We begin with a nanobody of 124 residues, modelled against a PASTA domain-containing protein from Bacillota, where it lies across several strands and their neighboring loops.

Here is the target, possibly a single domain of that protein: MDDIIDGLPETTNGKGVARNFESTGDFEQTIRDFDALNPIDVKEIQTKYGSGKVGKLSDGTTVVARPGSTTGGATLEIRVSNRKVYKIRY

And here is the starting binder: EVQVVESGGGLVQPGGSLRLSCAASGFTFSYYIDVIAWYRQAPGNQHERVAIIQYDGNTKYRDSVKGRFTISRDNAKNTGYLQMNSLKSEDTAVYYCATELTPLTDDYYGKDYWGQGTQVTVSS

Computed backbone of the complex, before any changes:
Amino acid sequence: MDDIIDGLPETTNGKGVARNFESTGDFEQTIRDFDALNPIDVKEIQTKYGSGKVGKLSDGTTVVARPGSTTGGATLEIRVSNRKVYKIRY
Amino acid sequence: EVQVVESGGGLVQPGGSLRLSCAASGFTFSYYIDVIAWYRQAPGNQHERVAIIQYDGNTKYRDSVKGRFTISRDNAKNTGYLQMNSLKSEDTAVYYCATELTPLTDDYYGKDYWGQGTQVTVSS
């Protein structure tokens, strides 16, 4: 987890529940980063932007890869808890 | 259930101004609005992003509106605004507010909510 955000510029000041980071690539890179977390119970989800994936890490963290977002691009969302969320914007 | 409602659209002459508002409501659970964005669509065209603002105030604008439009938000009211100055006929469109909510309850991922749109018409 820390490796996936290591070195990425953060666009948020850490004052909110969700911390946002920028990465390069497209939804293919988003999926590669999702897979690198080794999630289990992976399910396809339908979003207004197309098909995405949701899975769980061994510690209960929820991870989501979706092809679009309100910001316009693909997003990897990592929910450590309901008050500790990381979002990587591609 | 969370609802997003736009207001402030209307008919205005070229060079005029409008202020759009975007209000999110439906407080059956705690949530955090991470992103507020304005999109627009004219008939026969694709949706295009006009502006975005993150919770901490970081903004991005479409090049064609820079210097004329200003996005802002009031986090205490869960409300976003788009101040549109120096309006041109090319700004005529339905304007949509889109929000991305990060639930503060057990939920698997953020959710995007879009309003129904408000018409902006710039015409003599």

Numbering runs sequentially along each chain and follows no antibody scheme. Every structure, and every verdict on whether an edit strengthens, weakens or preserves binding, is computed rather than measured.

The target's strands present a positive cluster, R66, K87 and R89, which the binder meets with D34 from CDR1 and E100 from CDR3. Nearby, the target loop carrying T70 and T71 touches all three CDRs and part of the framework. The binder's CDR2 also reaches the target's T11 to N13, while its long CDR3 extends from the target's N82 across to Y49.

Round one combines D34->N, D56->Y and D112->E, and binding-wise, the variant is predicted to be severely impaired. It cannot be placed reliably on the target. Beforehand, the binder's D34 forms salt bridges with target K87 and R89, its D56 rests against target T12 and N13, and its D112 hydrogen-bonds to target Y49 and T70. With three sites altered, we cannot single out a cause.

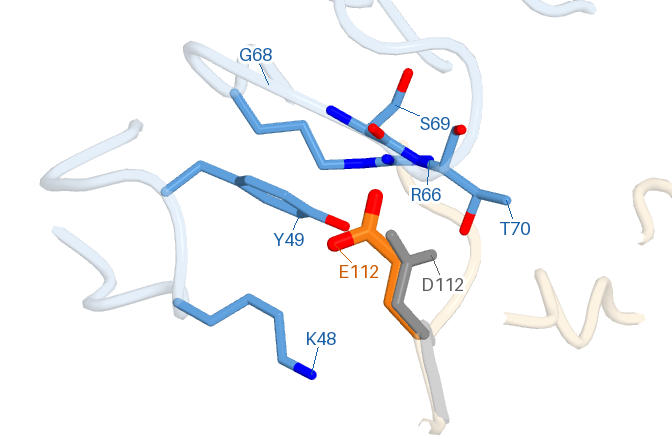
D112->E is laid onto the earlier pose near target Y49, R66 and T70, with the old side chain gray, the new one orange and target residues blue. Here and below, any dashes link polar atoms that lie close in one sampled model; a bond that most other predictions lack is treated as absent in the text.

Round two brings E100->W and P103->L, both in CDR3. Per the model, they probably impair recognition greatly, and no dependable pose emerges. Binder E100 pairs with all three residues of the positive cluster, and the backbone of P103 bonds to target R79. A bulky, neutral tryptophan cannot replace those salt bridges, though losing proline's rigidity may also matter.

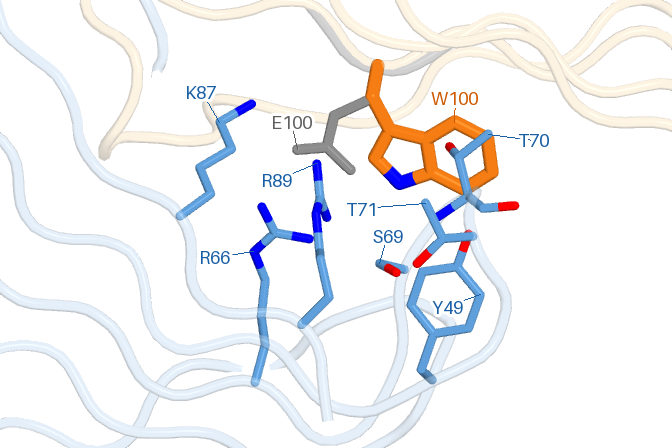
E100->W is overlaid on the earlier pose, beside target R66, K87 and R89.

In round three, after D112->I, the predicted affinity is lower. In the running best, this CDR3 aspartate hydrogen-bonds to target Y49 and to both the side chain and backbone of T70. The variant's placement is uncertain, but a hydrocarbon side chain can make none of those bonds, which plausibly explains the loss.

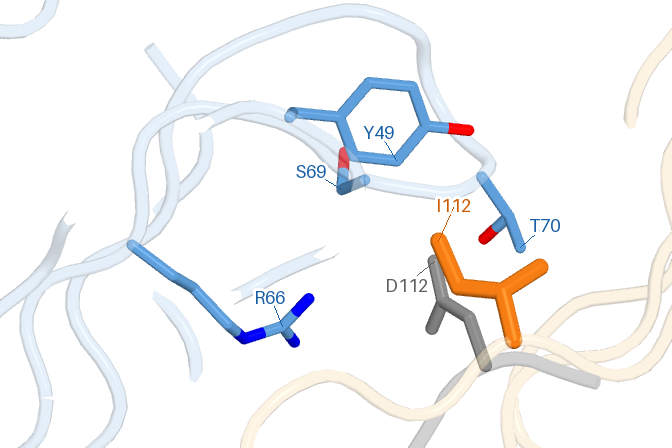
D112->I is shown with target Y49, R66, S69 and T70.

Round four changes the binder by E100->N alone. What follows for predicted binding is a large impairment, with no trustworthy pose. Asparagine is polar, but shorter than glutamate and uncharged. So polarity seems insufficient here: the target's R66, K87 and R89 probably need the negative charge, the reach, or both.

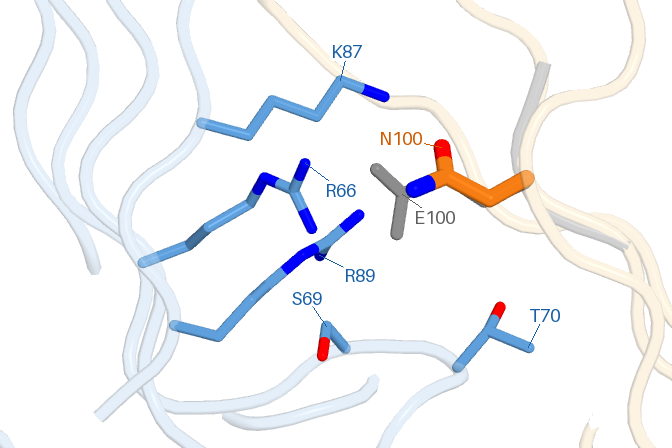
E100->N is superimposed on the earlier pose, near target R66, K87 and R89.

Round five pairs D34->H with A37->T in CDR1, and the predicted affinity is heavily compromised. The model finds no convincing arrangement for the complex. Histidine cannot offer the negative charge that binder D34 presents to target K87 and R89. Binder A37 only grazes target T70, but a larger residue there could be contributing too.

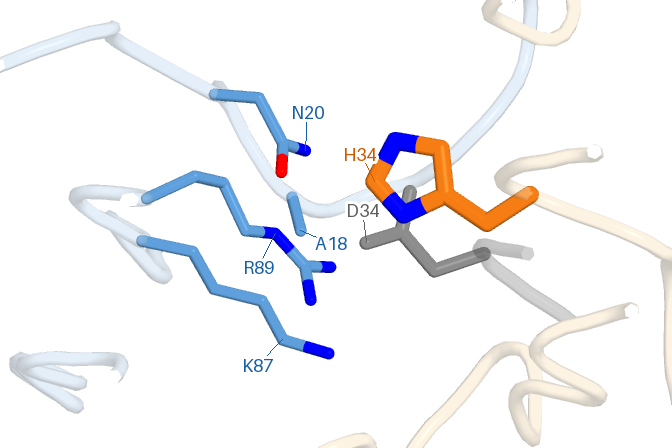
D34->H appears among target A18, N20, K87 and R89.

In round six, a variant with A98->N and G110->S, both in CDR3, is compared with the running best. Its predicted binding is judged better. Where alanine hardly reaches target T70, asparagine lies against it and makes a hydrogen bond. Serine keeps glycine's backbone bond to target E77 and adds side-chain bonds to E77 and K87. These polar gains seem to outweigh the loss of binder D112's bonds to target T70. We cannot divide the credit, and both edits go forward.

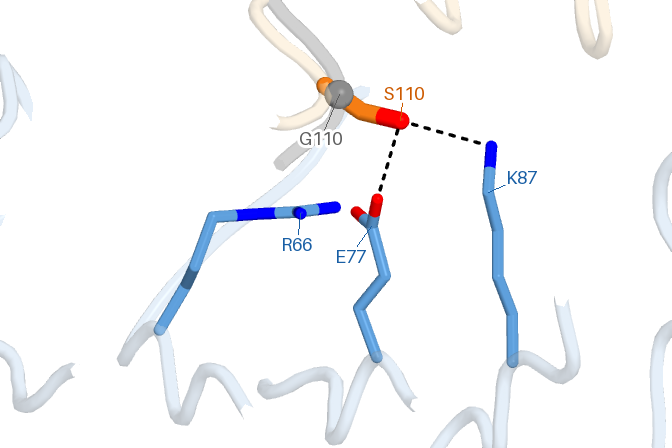
G110->S is shown beside target R66, E77 and K87.

Round seven tries D34->A with T105->D. In binding terms, this variant is expected to be badly impaired, and its position on the target is unresolved. Alanine gives up the hydrogen bond to target N20 and the salt bridges to K87 and R89. Binder T105, in CDR3, merely brushes target R79 and N82, so suspicion falls on the lost D34, without proof.

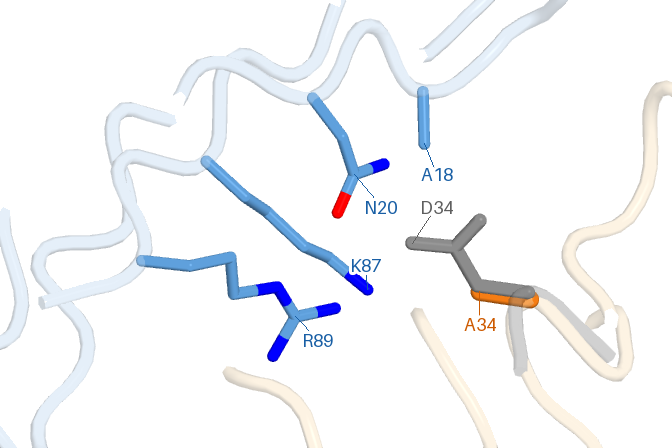
D34->A is laid onto the earlier pose, with target N20, K87 and R89.

Round eight makes one CDR3 edit, L104->G, which according to the model probably impairs recognition. Leucine rests on target V17. Glycine makes a backbone bond to target N82 but has no side chain to cover the valine. The binder also loses the bonds from D106 to target N82 and from Y108 to target R79, suggesting that leucine both supplies a hydrophobic contact and steadies its loop.

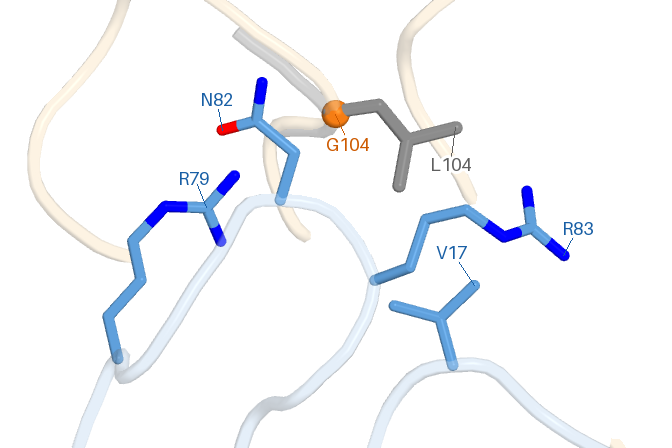
L104->G appears with target V17, R79, N82 and R83.

After Y109->H and D112->I in round nine, the computed affinity is far lower, and there is no reliable pose to inspect. In the running best, the CDR3 tyrosine lies against target I45 and V64, a hydrophobic surface that a smaller, more polar histidine may suit poorly. Isoleucine, already unfavorable alone, removes the side-chain bond to target Y49.

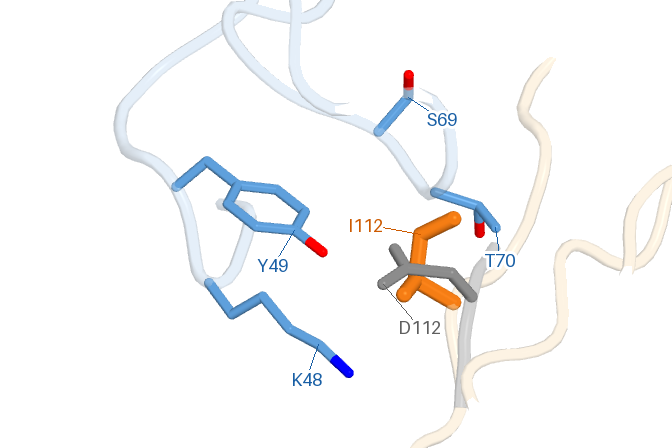
D112->I is overlaid on the earlier pose, near target K48, Y49 and T70.

Round ten alters the binder by P103->K, and the predicted consequence is a severe loss of binding, with no settled placement. Proline bonds to target R79 through its backbone, which lysine could also do, so that contact alone does not explain the result. Perhaps the ring holds CDR3 in shape, or a positive charge is unwelcome beside the arginine.

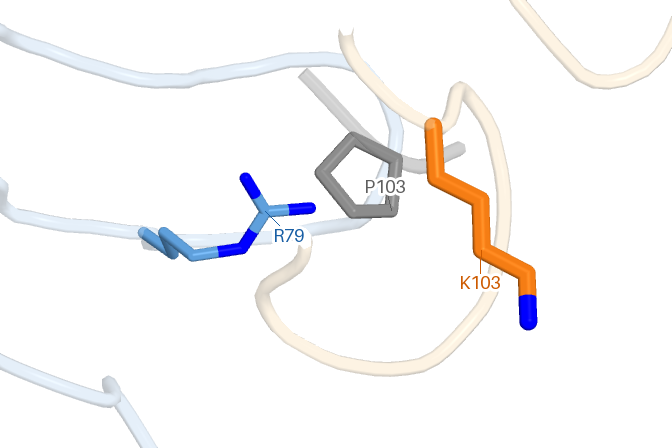
P103->K is shown next to target R79.

For S110->R, in round eleven, the model classes affinity as strongly compromised and cannot place the binder with confidence. The small serine hydrogen-bonds to both E77 and K87 on the target. Arginine might in principle pair with that glutamate, but it probably brings too much bulk and positive charge close to the target's basic cluster.

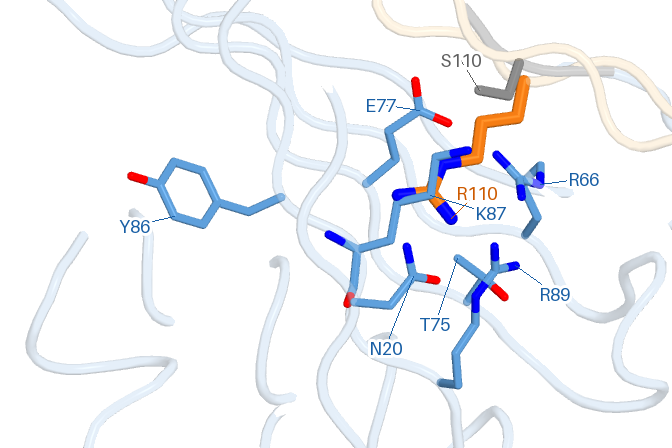
S110->R is superimposed on the earlier pose, among target R66, E77, K87 and R89.

Round twelve sets Q54->F, in CDR2, against the running best, and its modelled binding comes out better. Glutamine makes a hydrogen bond to target T11. Phenylalanine gives that up and settles against target T11, T12 and N20. Even polar residues offer surface for a ring to cover, and here that seems worth more than the bond. This edit is kept.

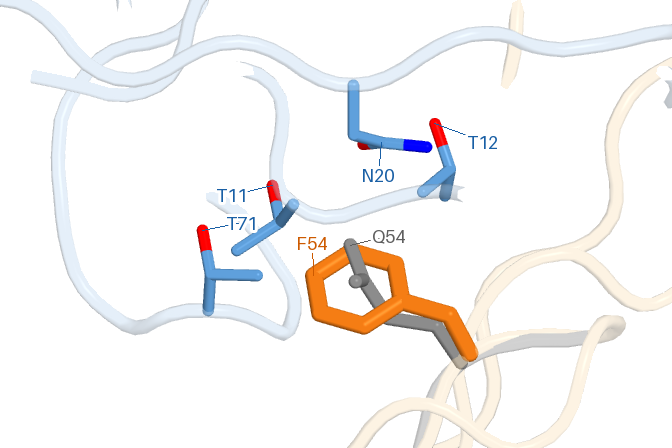
Q54->F appears with target T11, T12, N20 and T71.

Round thirteen combines I52->V, N98->S and T105->K, and binding-wise, the variant is predicted to be improved. In CDR2, valine largely withdraws from target T71. Serine preserves asparagine's bond and packing with target T70, while lysine, like threonine, scarcely meets target R79 and N82.

The gains appear elsewhere. Binder A37 now rests on target T70, and binder D112 trades its salt bridge and backbone bond with target K48 for a salt bridge with R66 and contact with S69. The fit may have shifted favorably, though no single edit can claim that. All three enter the running best.

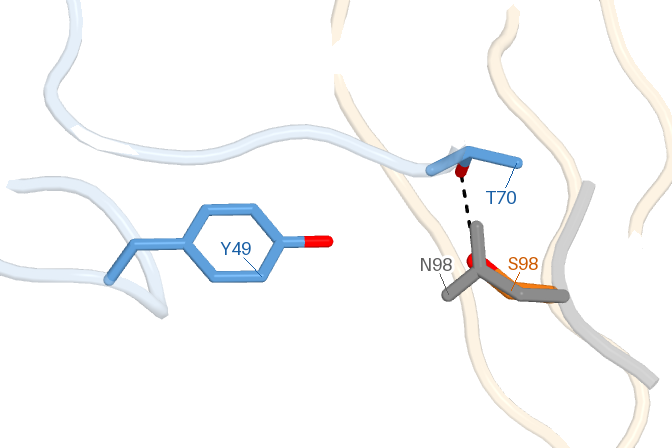
N98->S is shown beside target Y49 and T70.

Round fourteen tests I36->Y in CDR1, which, per the model, probably leaves recognition about as it is. Old and new side chains alike only skim target T70, so this position seems to contribute little directly. Binder T99 gains a backbone bond to that threonine without evident benefit, and the edit is left behind.

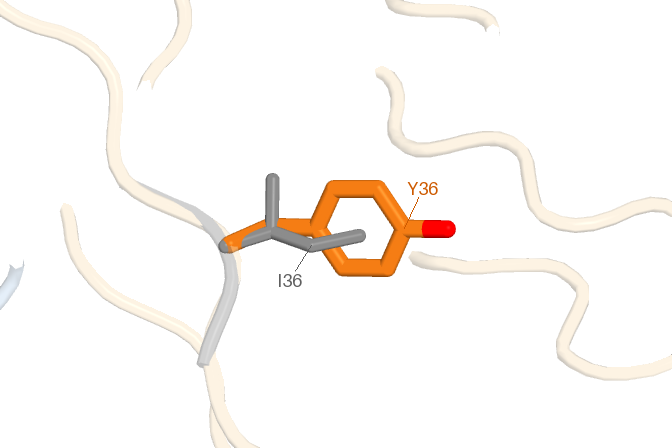
I36->Y is shown with no target residue close enough to draw.

With Y32->N and D112->G in round fifteen, the expected affinity is much lower. In CDR1, tyrosine covers target V17 and A18, whereas asparagine hardly reaches V17. Glycine makes a backbone bond to target K48 but abandons aspartate's contacts with Y49, R66, S69 and T70. Other CDR3 residues gain contacts with target T70 while losing ones with K87, R79 and V17, so the disturbance seems to spread along the loop.

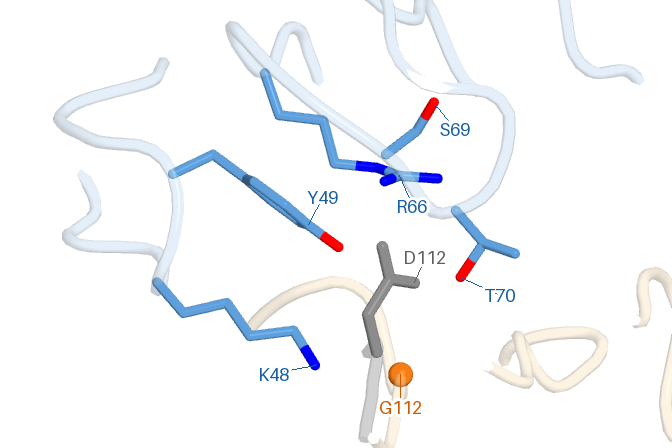
D112->G appears among target K48, Y49, R66, S69 and T70.

In round sixteen the binder is changed by D34->E, and what follows is a predicted impairment of binding. Glutamate keeps the bond to target N20 and the salt bridges to K87 and R89. Some contacts are even gained, although binder F54 comes away from target T11. The contacts give no clear explanation; the longer side chain may simply fit less comfortably.

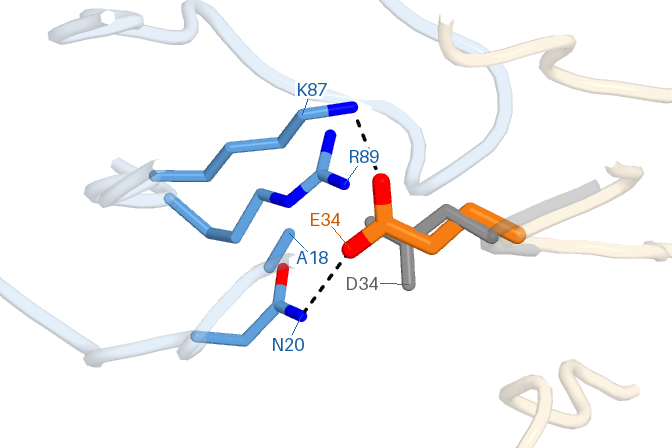
D34->E is shown with target A18, N20, K87 and R89.

Round seventeen introduces D56->E, T102->E and S110->D, and the computed affinity is classed as compromised. Binder position 56 keeps its contacts. At binder 102, a hydrogen bond to target K87 becomes salt bridges with R79 and K87, but the new charge sits near the target's negative E77. Binder 110 leaves target E77 and K87 for T47 and K48. Repulsion and a rearranged CDR3 may cost more than the new salt bridges return.

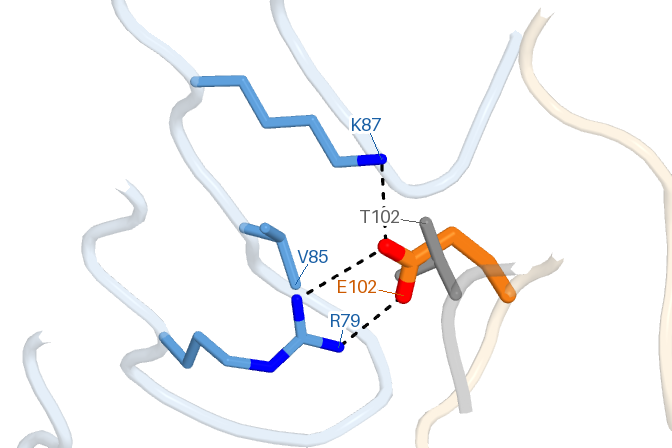
T102->E appears beside target R79, V85 and K87.

Round eighteen weighs D56->N with T99->D against the running best, and predicted binding is judged worse. In CDR2, asparagine still touches target T12 but loses aspartate's packing on N13 and the bond to its backbone. In CDR3, position 99 has only marginal contact with target T70 either way. Despite new bonds elsewhere, the lost grip on target N13 is a plausible cause, though the added CDR3 charge could also matter.

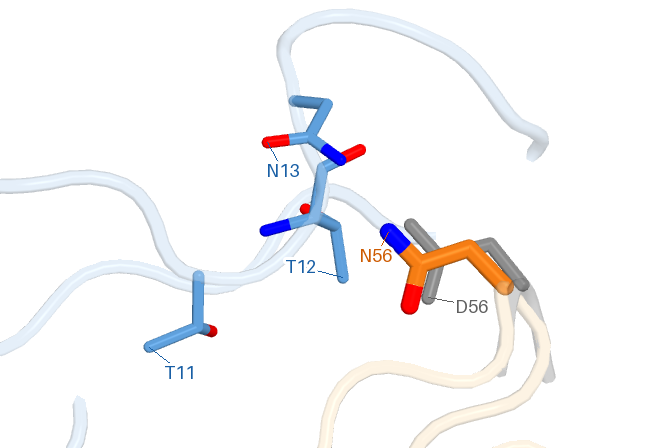
D56->N is shown with target T11, T12 and N13.

Round nineteen makes V35->I, S98->A and K105->T, and the variant's modelled binding is impaired. In CDR1, valine fits against target T70 and T71, while the larger isoleucine makes only glancing contact. Alanine stays against target T70 but lacks serine's hydrogen bond, and binder 105 remains peripheral. Binder A37, F54 and D112 also lose contacts with target T70 or T71, suggesting a looser hold on that loop.

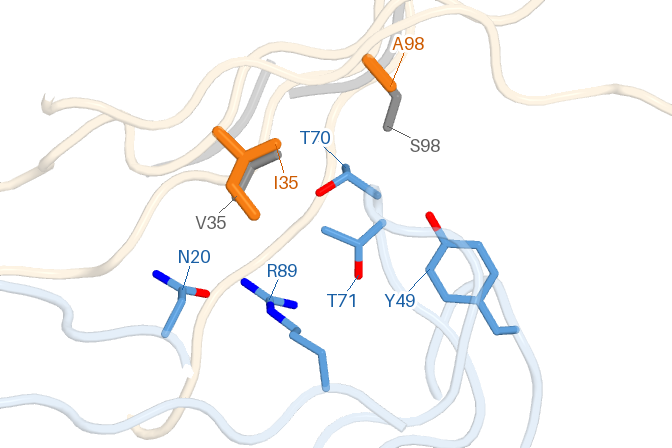
V35->I and S98->A appear with target N20, Y49, T70, T71 and R89.

The best design overall is therefore the one from round thirteen: EVQVVESGGGLVQPGGSLRLSCAASGFTFSYYIDVIAWYRQAPGNQHERVAVIFYDGNTKYRDSVKGRFTISRDNAKNTGYLQMNSLKSEDTAVYYCSTELTPLKDDYYSKDYWGQGTQVTVSS

Relative to the start, it carries I52->V, Q54->F, A98->S, T105->K and G110->S. It is predicted to bind far better, and its interface is modelled with confidence.

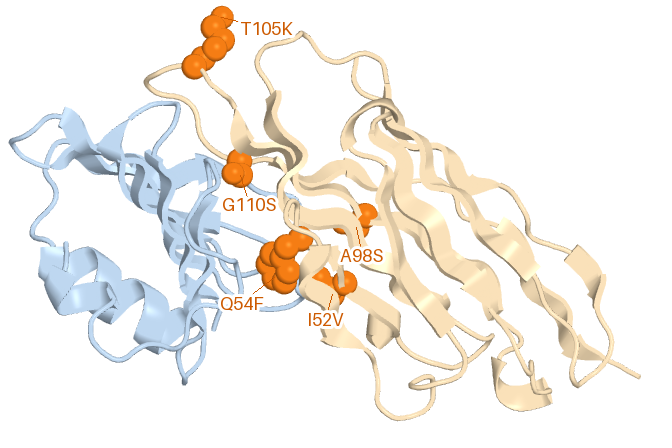
The whole final complex shows the target in pale blue and the binder in pale orange, with side chains that differ from the start as orange spheres.

So what does this target want? The predictions favor acidic binder residues facing its R66, K87 and R89: glutamate at 100, and aspartate at 34, where even glutamate does worse. They favor aspartate at binder 112 as well, bonding to target Y49, T70 and R66. Small hydrogen-bonding side chains appear to suit binder 98, against target T70, and 110, between target E77 and K87, though both serines arrive alongside other edits.

Around this polar center, the predictions favor phenylalanine at binder 54, leucine at 104 and proline at 103. The binder's Y32, V35, D56 and Y109 also look worth keeping, on the weaker evidence of combined edits. What they discourage is neutralizing the central acids, stripping away packing side chains, putting long positive residues at binder 103 or 110, and assuming that more negative charge must help when the target has its own E77 beside the basic cluster.